Editing an antibody Fv against a bacterial core-binding domain protein

The target is a bacterial core-binding (CB) domain-containing protein, possibly just one domain of it: MESGNATIEPKPQKLLDRVRSAIRLRHYSPRTEEAYVGWIRRFVFFHHKRHPTEMGDAEVRQFLSDLAEKQSVSASTQNQALNALVFLYREVLQLPLGKMEPFVRAKRPKNLPLC

The starting Fv, numbered sequentially along each chain, is: VH: DVQLQESGPSLVKPSQTLSLTCSVTGDSVTSHWWSWIRKFPGNRLEYMGYVFSSGSTRYNPSLKSRISITRDTSKNQYYLDLNSVTTEDTATYYCANNPPFYWGQGTLVTVSA VL: DIVLTQSPATLSVTPGNSVSLSCRASQSVYDLLHWYQQKSHESPRLLIKYADELASGIPSRFSGSGSGTDFTLSINSVETEDFGMYFCQQFVNGKITFGGGTKLEIK

In silico complex, binder last:
């Protein structure tokens, strides 16, 4: 007989369900949904599963800077992360971040013509 | 460990500005959201406002014409100014992080002539 | 504004018995509801965060449940140090409100 393991919904999953609902309410694509959920999950885990209502501009800057400096992501990838986090705070939590202090930006590949 | 300590006058006259200081130790005032909360006689708690890590603020609408929350990052302090006080502003004032998981010890401010 | 209604206003209990305190929100607060204890002459102390997560250092006889609009704080086998005020608090859409409190007192 299988012991009764009650399914306990982890706190990050409850947050992510809210994110999915907000994305679907706005009729964003399934690809956008998975991208935003993925970035928000990574942000939360980067900060040791702290709830985003306990975090703000500084934590967002720290995560984005880590992407550029330690993980060497592209500028477009870092911008995707930024967009997901702005969505989280503005549209899901309604805790709009203030004007954000500078953070370390990912470098764009150089593709300048020499004319 | 984060610690918060309120300081300021215990008595303020009506129509004056109530000014309080919260000293933060164990963390930077720029690392968290910081709030002011007050408890009236009769045990009613009222959230007053908070300052984001960026320095932006959000205030309880019932207070927004009278309240100002500012900070001084070099002193690791943040402040409450409440203008045009009346006897109805008599309360114990707390500083706290946001959400208010950590609270200062509180300071009673009496508004009377 | 979201209104939190706590009931009962006063709850008398004999130490050793178990109690439940209610907090009802006027609209959904999801799981963004926190519970605090305040004893006489002390600052509020966090007991439960996010409806059901026990705060660090809080005895396991405390537990929380609920989501949406109906929330419960349970104290299994009340001890004499548990008497005091209990408040619920929500933080949805950047707006913080507190319940009116429940006074837990010795019967």
């Amino acid at each position: 007989m299988e012991s009764g393991n009650a399914t306990i919904e982890p706190k990050p999953q409850k947050l992510l369900d809210r994110v999915r609902s907000a994305i679907r309410l706005r009729h964003y694509s399934p690809r956008t949904e998975e991208a935003y959920v993925g970035w928000i999950r990574r942000f939360v885990f980067f900060h040791h599963k702290r709830h985003p209502t306990e975090m703000g501009d500084a934590e967002v800057r720290q995560f984005l800077s880590d992407l550029a400096e330690k993980q060497s992501v592209s500028a477009s990838t870092q911008n995707q992360a930024l967009n997901a986090l702005v969505f989280l705070y503005r549209e899901v939590l309604q805790l709009p971040l203030g004007k954000m202090e500078p953070f370390v930006r990912a470098k764009r590949p150089k593709n300048l013509p020499l004319c | 460990d984060v610690q918060l300590q309120e300081s300021g006058p215990s008595l303020v006259k009506p129509s004056q500005t109530l000014s309080l200081t919260c000293s933060v130790t164990g963390d930077s005032v720029t690392s968290h959201w910081w709030s002011w909360i007050r408890k009236f006689p009769g045990n009613r708690l009222e959230y007053m406002g908070y300052v984001f890590s960026s320095g932006s603020t959000r205030y309880n609408p019932s207070l927004k014409s009278r309240i100002s929350i500012t900070r001084d990052t070099s002193k690791n302090q943040y402040y409450l100014d409440l203008n045009s006080v009346t006897t109805e502003d008599t309360a114990t004032y707390y500083c706290a992080n946001n959400p208010p998981f950590y609270w200062g010890q509180g300071t009673l401010v009496t508004v009377s002539a | 504004d979201i209104v939190l209604t706590q009931s009962p206003a006063t709850l008398s209990v004999t130490p050793g018995n178990s109690v439940s305190l209610s907090c009802r929100a006027s609209q959904s607060v999801y799981d963004l509801l926190h519970w605090y204890q305040q004893k006489s002459h002390e600052s509020p102390r966090l007991l439960i965060k996010y409806a059901d997560e026990l705060a660090s250092g809080i005895p396991s006889r405390f537990s929380g449940s609920g989501s949406g609009t109906d929330f419960t704080l349970s104290i299994n086998s009340v001890e004499t140090e548990d008497f005091g005020m209990y408040f619920c608090q929500q933080f949805v859409n950047g707006k913080i409100t507190f319940g009116g409190g429940t006074k837990l007192e010795i019967k």

All structures and effects on binding here are computed estimates that have not been tested experimentally.

Trial 1 is heavy-chain H32R+N98L. H32 in CDR-H1 grazes target R50 and E54, and N98 in CDR-H3 grazes target T53 and E54. Here's what the pair does in the model: it raises affinity, making this the current lead. The new contacts hardly explain that, since R32 sits near the like-charged target R50 and L98 only brushes T53. The benefit may be indirect: light-chain L32, N93 and G94 gain contacts with target H51, R18 and L93 respectively, although light-chain D52 loses its salt bridge to target K14.

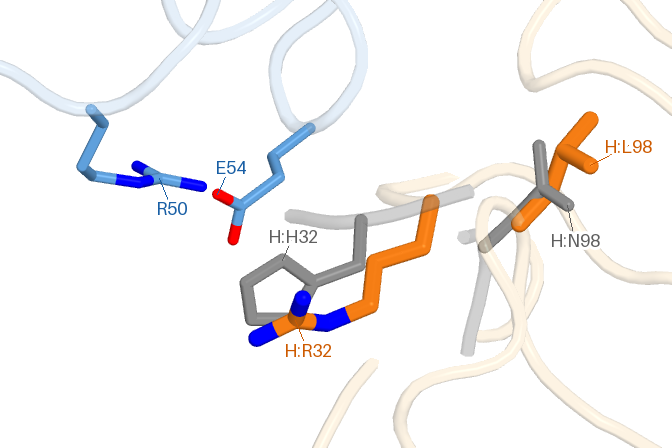
Heavy-chain H32R+N98L near target R50 and E54, with old side chains gray, new ones orange and target residues blue. Dashes in these pictures mark polar contacts in a single prediction; the text counts only contacts that most of the models share.

Trial 2 is heavy-chain S53A + light-chain Y50D, in CDR-H2 and CDR-L2. S53 lightly touches target D57, while Y50 rests on target H51 and E54 and hydrogen-bonds to E54. It would seem that these edits leave predicted affinity far lower, so the current lead stays. The model cannot place the variant reliably. Losing a hydroxyl near D57 and putting an acid near E54 are both plausible causes.

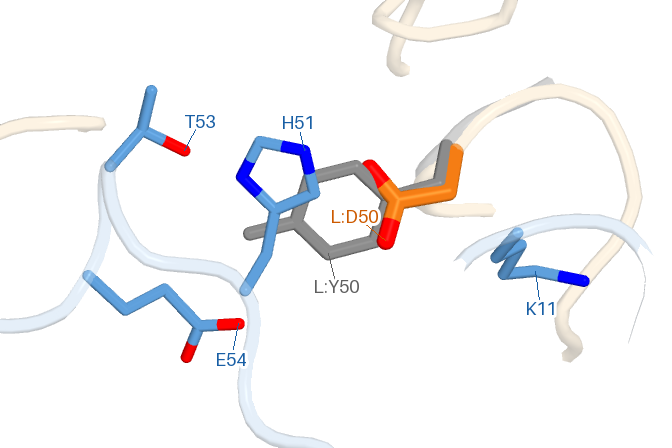
Light-chain Y50D, laid onto the earlier design's pose, with target K11, H51, T53 and E54.

Trial 3 is heavy-chain T30S + light-chain L32E. T30 has no lasting target contact, and L32 in CDR-L1 leans on target H51. Incorporating both is predicted to boost affinity, and they are carried forward. S30 remains out of contact, but E32 forms a salt bridge with target R18 and a hydrogen bond with H51, so an acid probably suits this basic, polar spot. The pose also shifts: heavy-chain R32 pairs with target E59, and heavy-chain W33 and S53 bond to the backbone of target P96 and G98 respectively. Heavy-chain R58 lets go of target Q94.

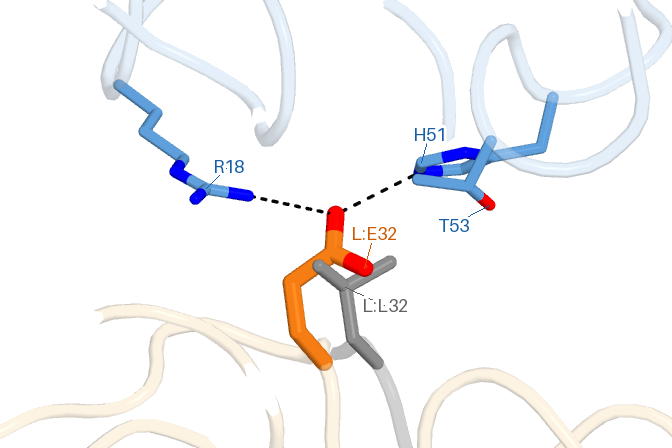
Light-chain L32E with target R18, H51 and T53.

Trial 4 is light-chain D31N+Y50D. D31 in CDR-L1 lies against target K14. Y50 contacts target H51, hydrogen-bonds to T53 and E54, and bonds to K11 through its own backbone. Here the modelled effect is lower affinity, and neither edit is kept. N31 still touches K14, and D50 holds on to K11 but puts a negative charge beside E54. That repulsion likely hurts, as may removing an acid next to the target's lysines.

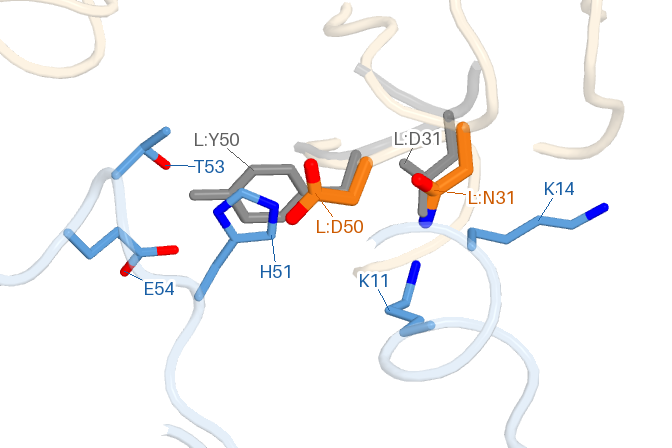
Light-chain D31N+Y50D with target K11, K14, H51, T53 and E54.

Trial 5 is heavy-chain W33R + light-chain Y50L. W33 in CDR-H1 covers target M55, G56, Y89 and L95 and bonds to the P96 backbone, while Y50 still touches target K11, H51, T53 and E54. This combination seems to leave computed affinity higher, and it becomes the current lead. R33 hydrogen-bonds to the backbone of T53 and M55 while lying against L95. Arginine plausibly fits because its tip can donate to backbone carbonyls while its stem offers nonpolar surface. L50 keeps K11 and H51 without the tyrosine's side-chain bonds, and heavy-chain F52 settles onto target L95. Either edit could carry the gain.

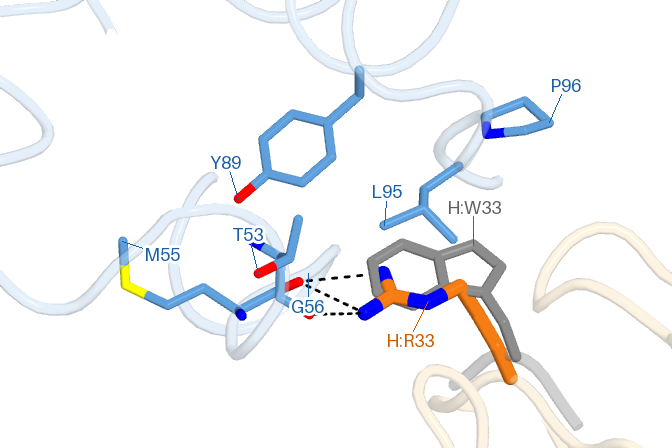
Heavy-chain W33R with target T53, M55, G56, Y89, L95 and P96.

Trial 6 is heavy-chain S53M + light-chain E32H. S53 hydrogen-bonds to target D57 and the G98 backbone, and E32 pairs with target R18 and touches H51. Incorporating these is expected to reduce affinity sharply, so both are dropped. No trustworthy pose emerges, but methionine lacks serine's hydroxyl and histidine cannot supply the negative charge facing R18, so both sites may suffer.

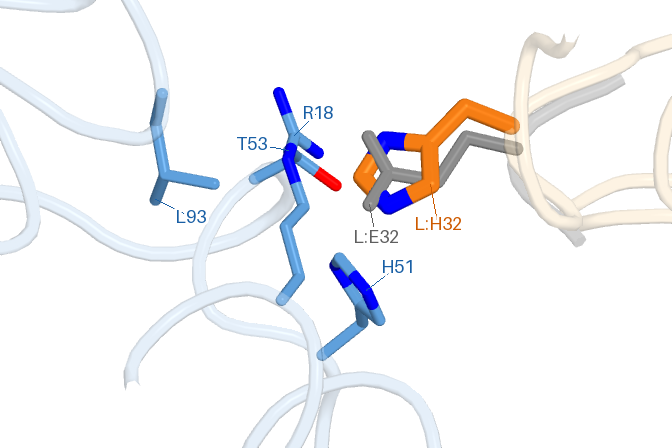
Light-chain E32H, laid onto the earlier design's pose, with target R18, H51, T53 and L93.

Trial 7 is heavy-chain R32K + light-chain G94M. R32 forms a salt bridge with target E59, and G94 in CDR-L3 skims target Q94. Here's what this does to predicted affinity: it lowers it a great deal, and the current lead stands. K32 finds no stable partner, perhaps lacking arginine's reach. M94 lies against Q94 and bonds to it through its own backbone, but light-chain F91 loses that same residue, so the added bulk may displace a useful contact.

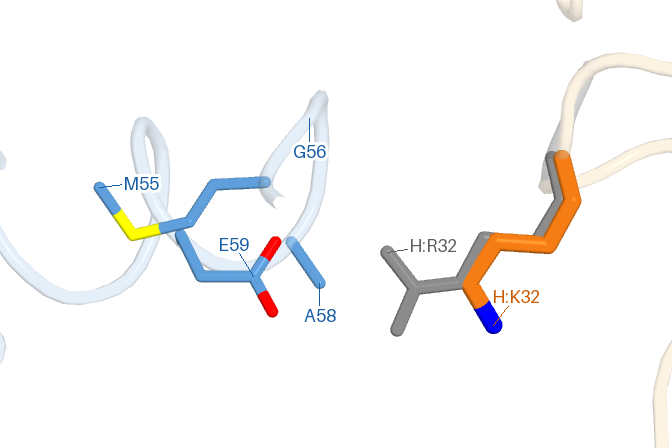
Heavy-chain R32K with target M55, G56, A58 and E59.

Trial 8 is heavy-chain F52V + light-chain G94S. F52 in CDR-H2 sits on target L95 and P96, and G94 only grazes target Q94. It would seem these leave modelled affinity much lower, and they are discarded. V52 loses steady contact, and S94 merely brushes target L93, Q94 and L95. The pose shifts, and heavy-chain R32, S53 and L98 lose target E59, G98 and L95 respectively. The phenylalanine ring may be bracing its neighbors.

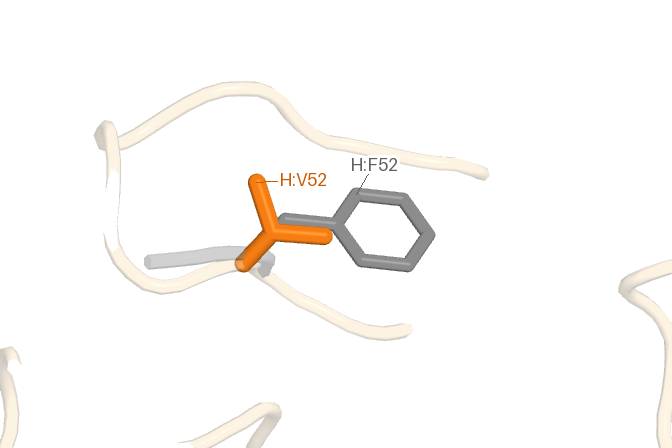
Heavy-chain F52V, with the old binder laid onto the new pose and no target residue near enough to draw.

Trial 9 is heavy-chain S53R + light-chain D31T. S53 bonds to target D57 and G98, and D31 now rests on target K11. Incorporating them should reduce affinity according to the model, so the current lead is retained. R53 makes a salt bridge with D57, and T31 touches K11 and K14. However, the G98 backbone bond goes, as does the bridge from heavy-chain R32 to target E59. The new charge pair probably does not repay those losses.

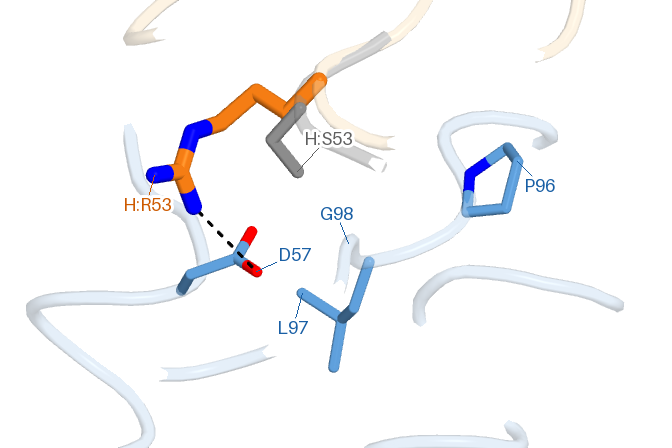
Heavy-chain S53R with target D57, P96, L97 and G98.

Trial 10 is light-chain E53S+V92W. E53 in CDR-L2 forms a salt bridge with target K11 while sitting near the like-charged E54, and the backbone of V92 in CDR-L3 bonds to target R18. What this does in the prediction is lower affinity greatly, and it is set aside. S53 falls out of contact, W92 lies against R18 without the backbone bond, and heavy-chain R32 loses target E59. Relieving the repulsion apparently cannot offset the lost polar interactions.

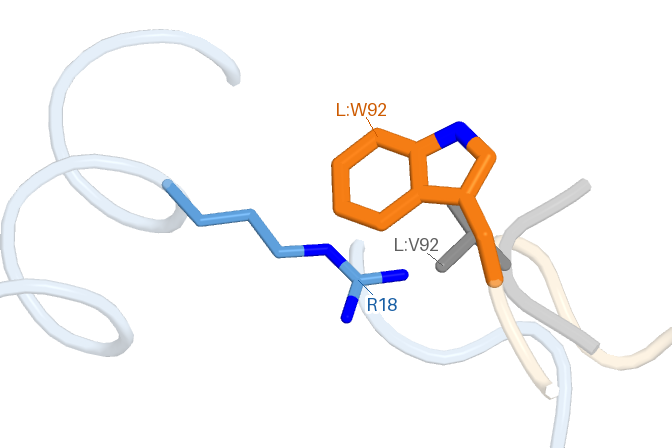
Light-chain V92W with target R18.

Trial 11 is heavy-chain S31I+F52A. S31 in CDR-H1 just reaches target D57, and F52 covers target L95 and P96. The pair appears to leave predicted affinity lower, so neither is kept. Both new side chains lack steady contacts, and heavy-chain S53 and L98 again lose target G98 and L95. The resemblance to trial 8 points toward the missing ring.

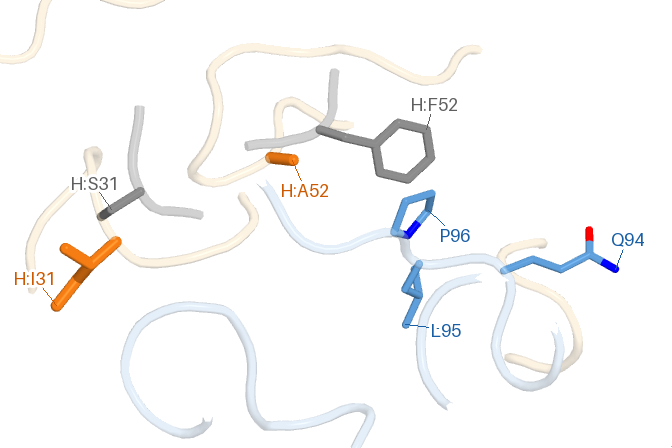
Heavy-chain S31I+F52A with target Q94, L95 and P96.

Trial 12 is heavy-chain F52D + light-chain L50Y. F52 rests on target L95 and P96, while L50 touches target K11 and H51 and bonds to K11 through its backbone. Incorporating these is computed to reduce affinity, and the current lead holds. The restored tyrosine regains its bonds to target T53 and E54 but loses K11. D52 only skims target P96 and G98, and the heavy chain suffers the losses seen in trial 8. A short acid is probably a poor partner for this nonpolar patch.

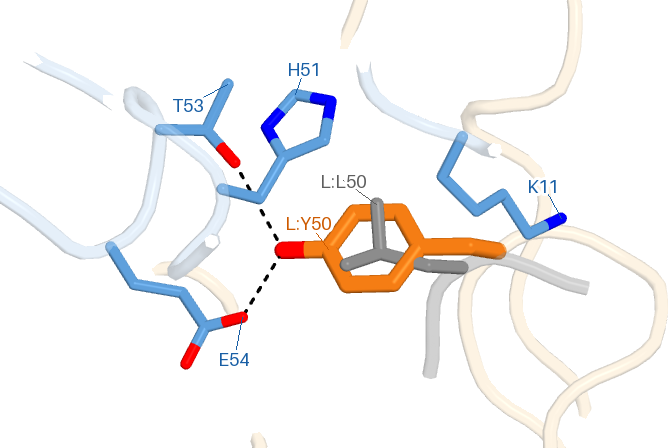
Light-chain L50Y with target K11, H51, T53 and E54.

Trial 13 is light-chain L50E+F91K. L50 contacts target K11 and H51, and F91 in CDR-L3 lies on target Q94 and L95. Here's the predicted effect: affinity drops steeply, and both edits are left behind. The model gives no dependable pose. An acid would again sit near target E54, and a lysine would bring charge against L95, either of which could be costly.

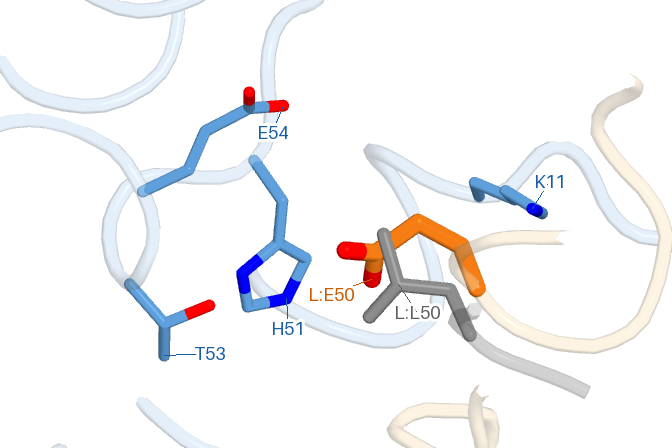
Light-chain L50E with target K11, H51, T53 and E54.

Trial 14 is heavy-chain L98F + light-chain D52M. L98 touches target L95, and D52 in CDR-L2 forms a salt bridge with target K11. It would seem they leave modelled affinity lower, so the current lead stays. F98 still meets L95, but M52 has no stable contact, and light-chain D31 and L50 lose their K11 interactions. The aspartate may hold that lysine in place, though heavy-chain S53 also loses target G98.

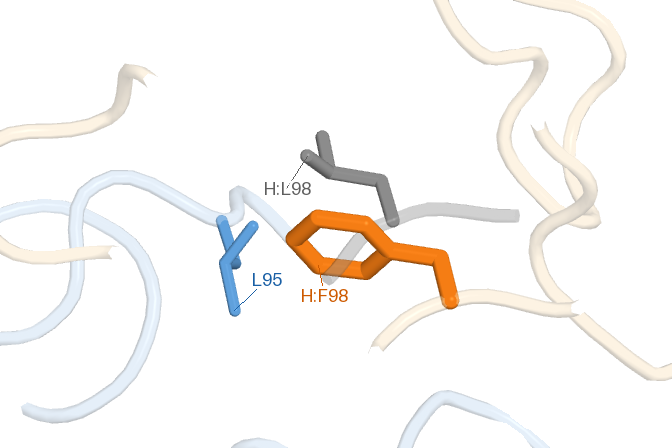
Heavy-chain L98F with target L95.

Trial 15 is light-chain D52Y+N93Q. D52 pairs with target K11, and N93 in CDR-L3 grazes target Q94. Incorporating both is predicted to reduce affinity, and neither is kept. Y52 only brushes K11, and Q93 skims target R18 and Q94. Light-chain F91 loses Q94, and light-chain D31 and L50 again lose their K11 interactions, which supports an anchoring role for the aspartate.

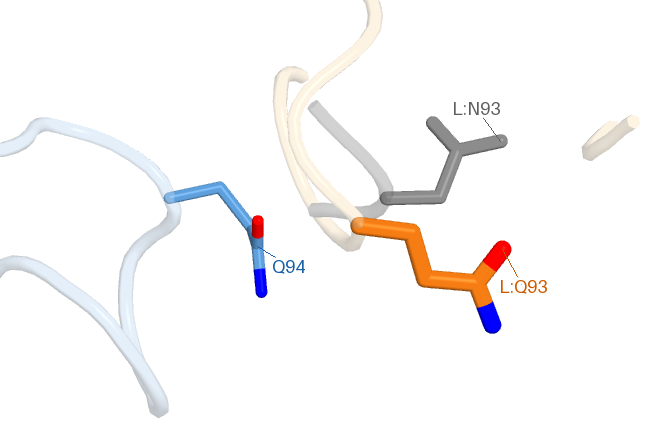
Light-chain N93Q with target Q94.

The best design overall comes from trial 5, combining heavy-chain T30S+H32R+W33R+N98L with light-chain L32E+Y50L. It has a confidently modelled interface and is predicted to bind far better than the start: VH: DVQLQESGPSLVKPSQTLSLTCSVTGDSVSSRRWSWIRKFPGNRLEYMGYVFSSGSTRYNPSLKSRISITRDTSKNQYYLDLNSVTTEDTATYYCANLPPFYWGQGTLVTVSA VL: DIVLTQSPATLSVTPGNSVSLSCRASQSVYDELHWYQQKSHESPRLLIKLADELASGIPSRFSGSGSGTDFTLSINSVETEDFGMYFCQQFVNGKITFGGGTKLEIK

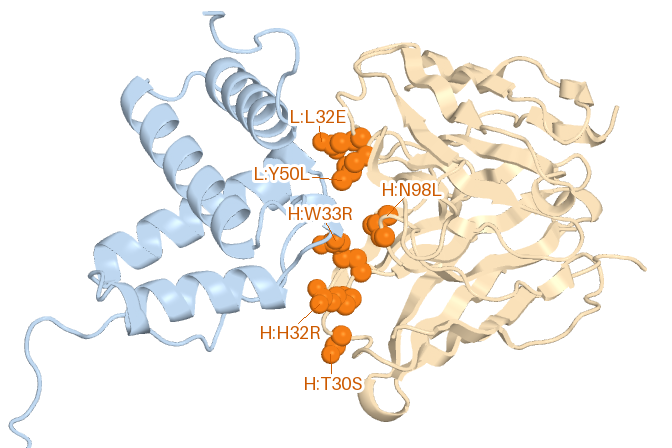
The whole final complex, with the target pale blue, the binder pale orange and side chains that differ from the start as orange spheres.

Since every trial pairs edits, preferences at single positions are inferences. On the light chain, the predictions favor acids facing the target's basic residues: E32 for R18, and D52 and E53 for K11, with D31 alongside. Position 50 is the exception, probably because target E54 is close, and it does best as leucine in the designs tried. F91 provides a ring against target Q94 and L95.

On the heavy chain, the predictions favor arginine at 32 for target E59 and at 33 for the backbone of target T53 and M55. They also favor nonpolar cover for target L95 and P96, with F52 on both and L98 on L95, and a small hydroxyl at 53 linking target D57 and G98.

The modelled results argue against shrinking heavy-chain F52, replacing heavy-chain S53, neutralizing the light-chain acids, putting an acid at light-chain 50 or adding a side chain at light-chain G94. They also caution against judging an edit by the contact it adds, since the neighbors may lose more.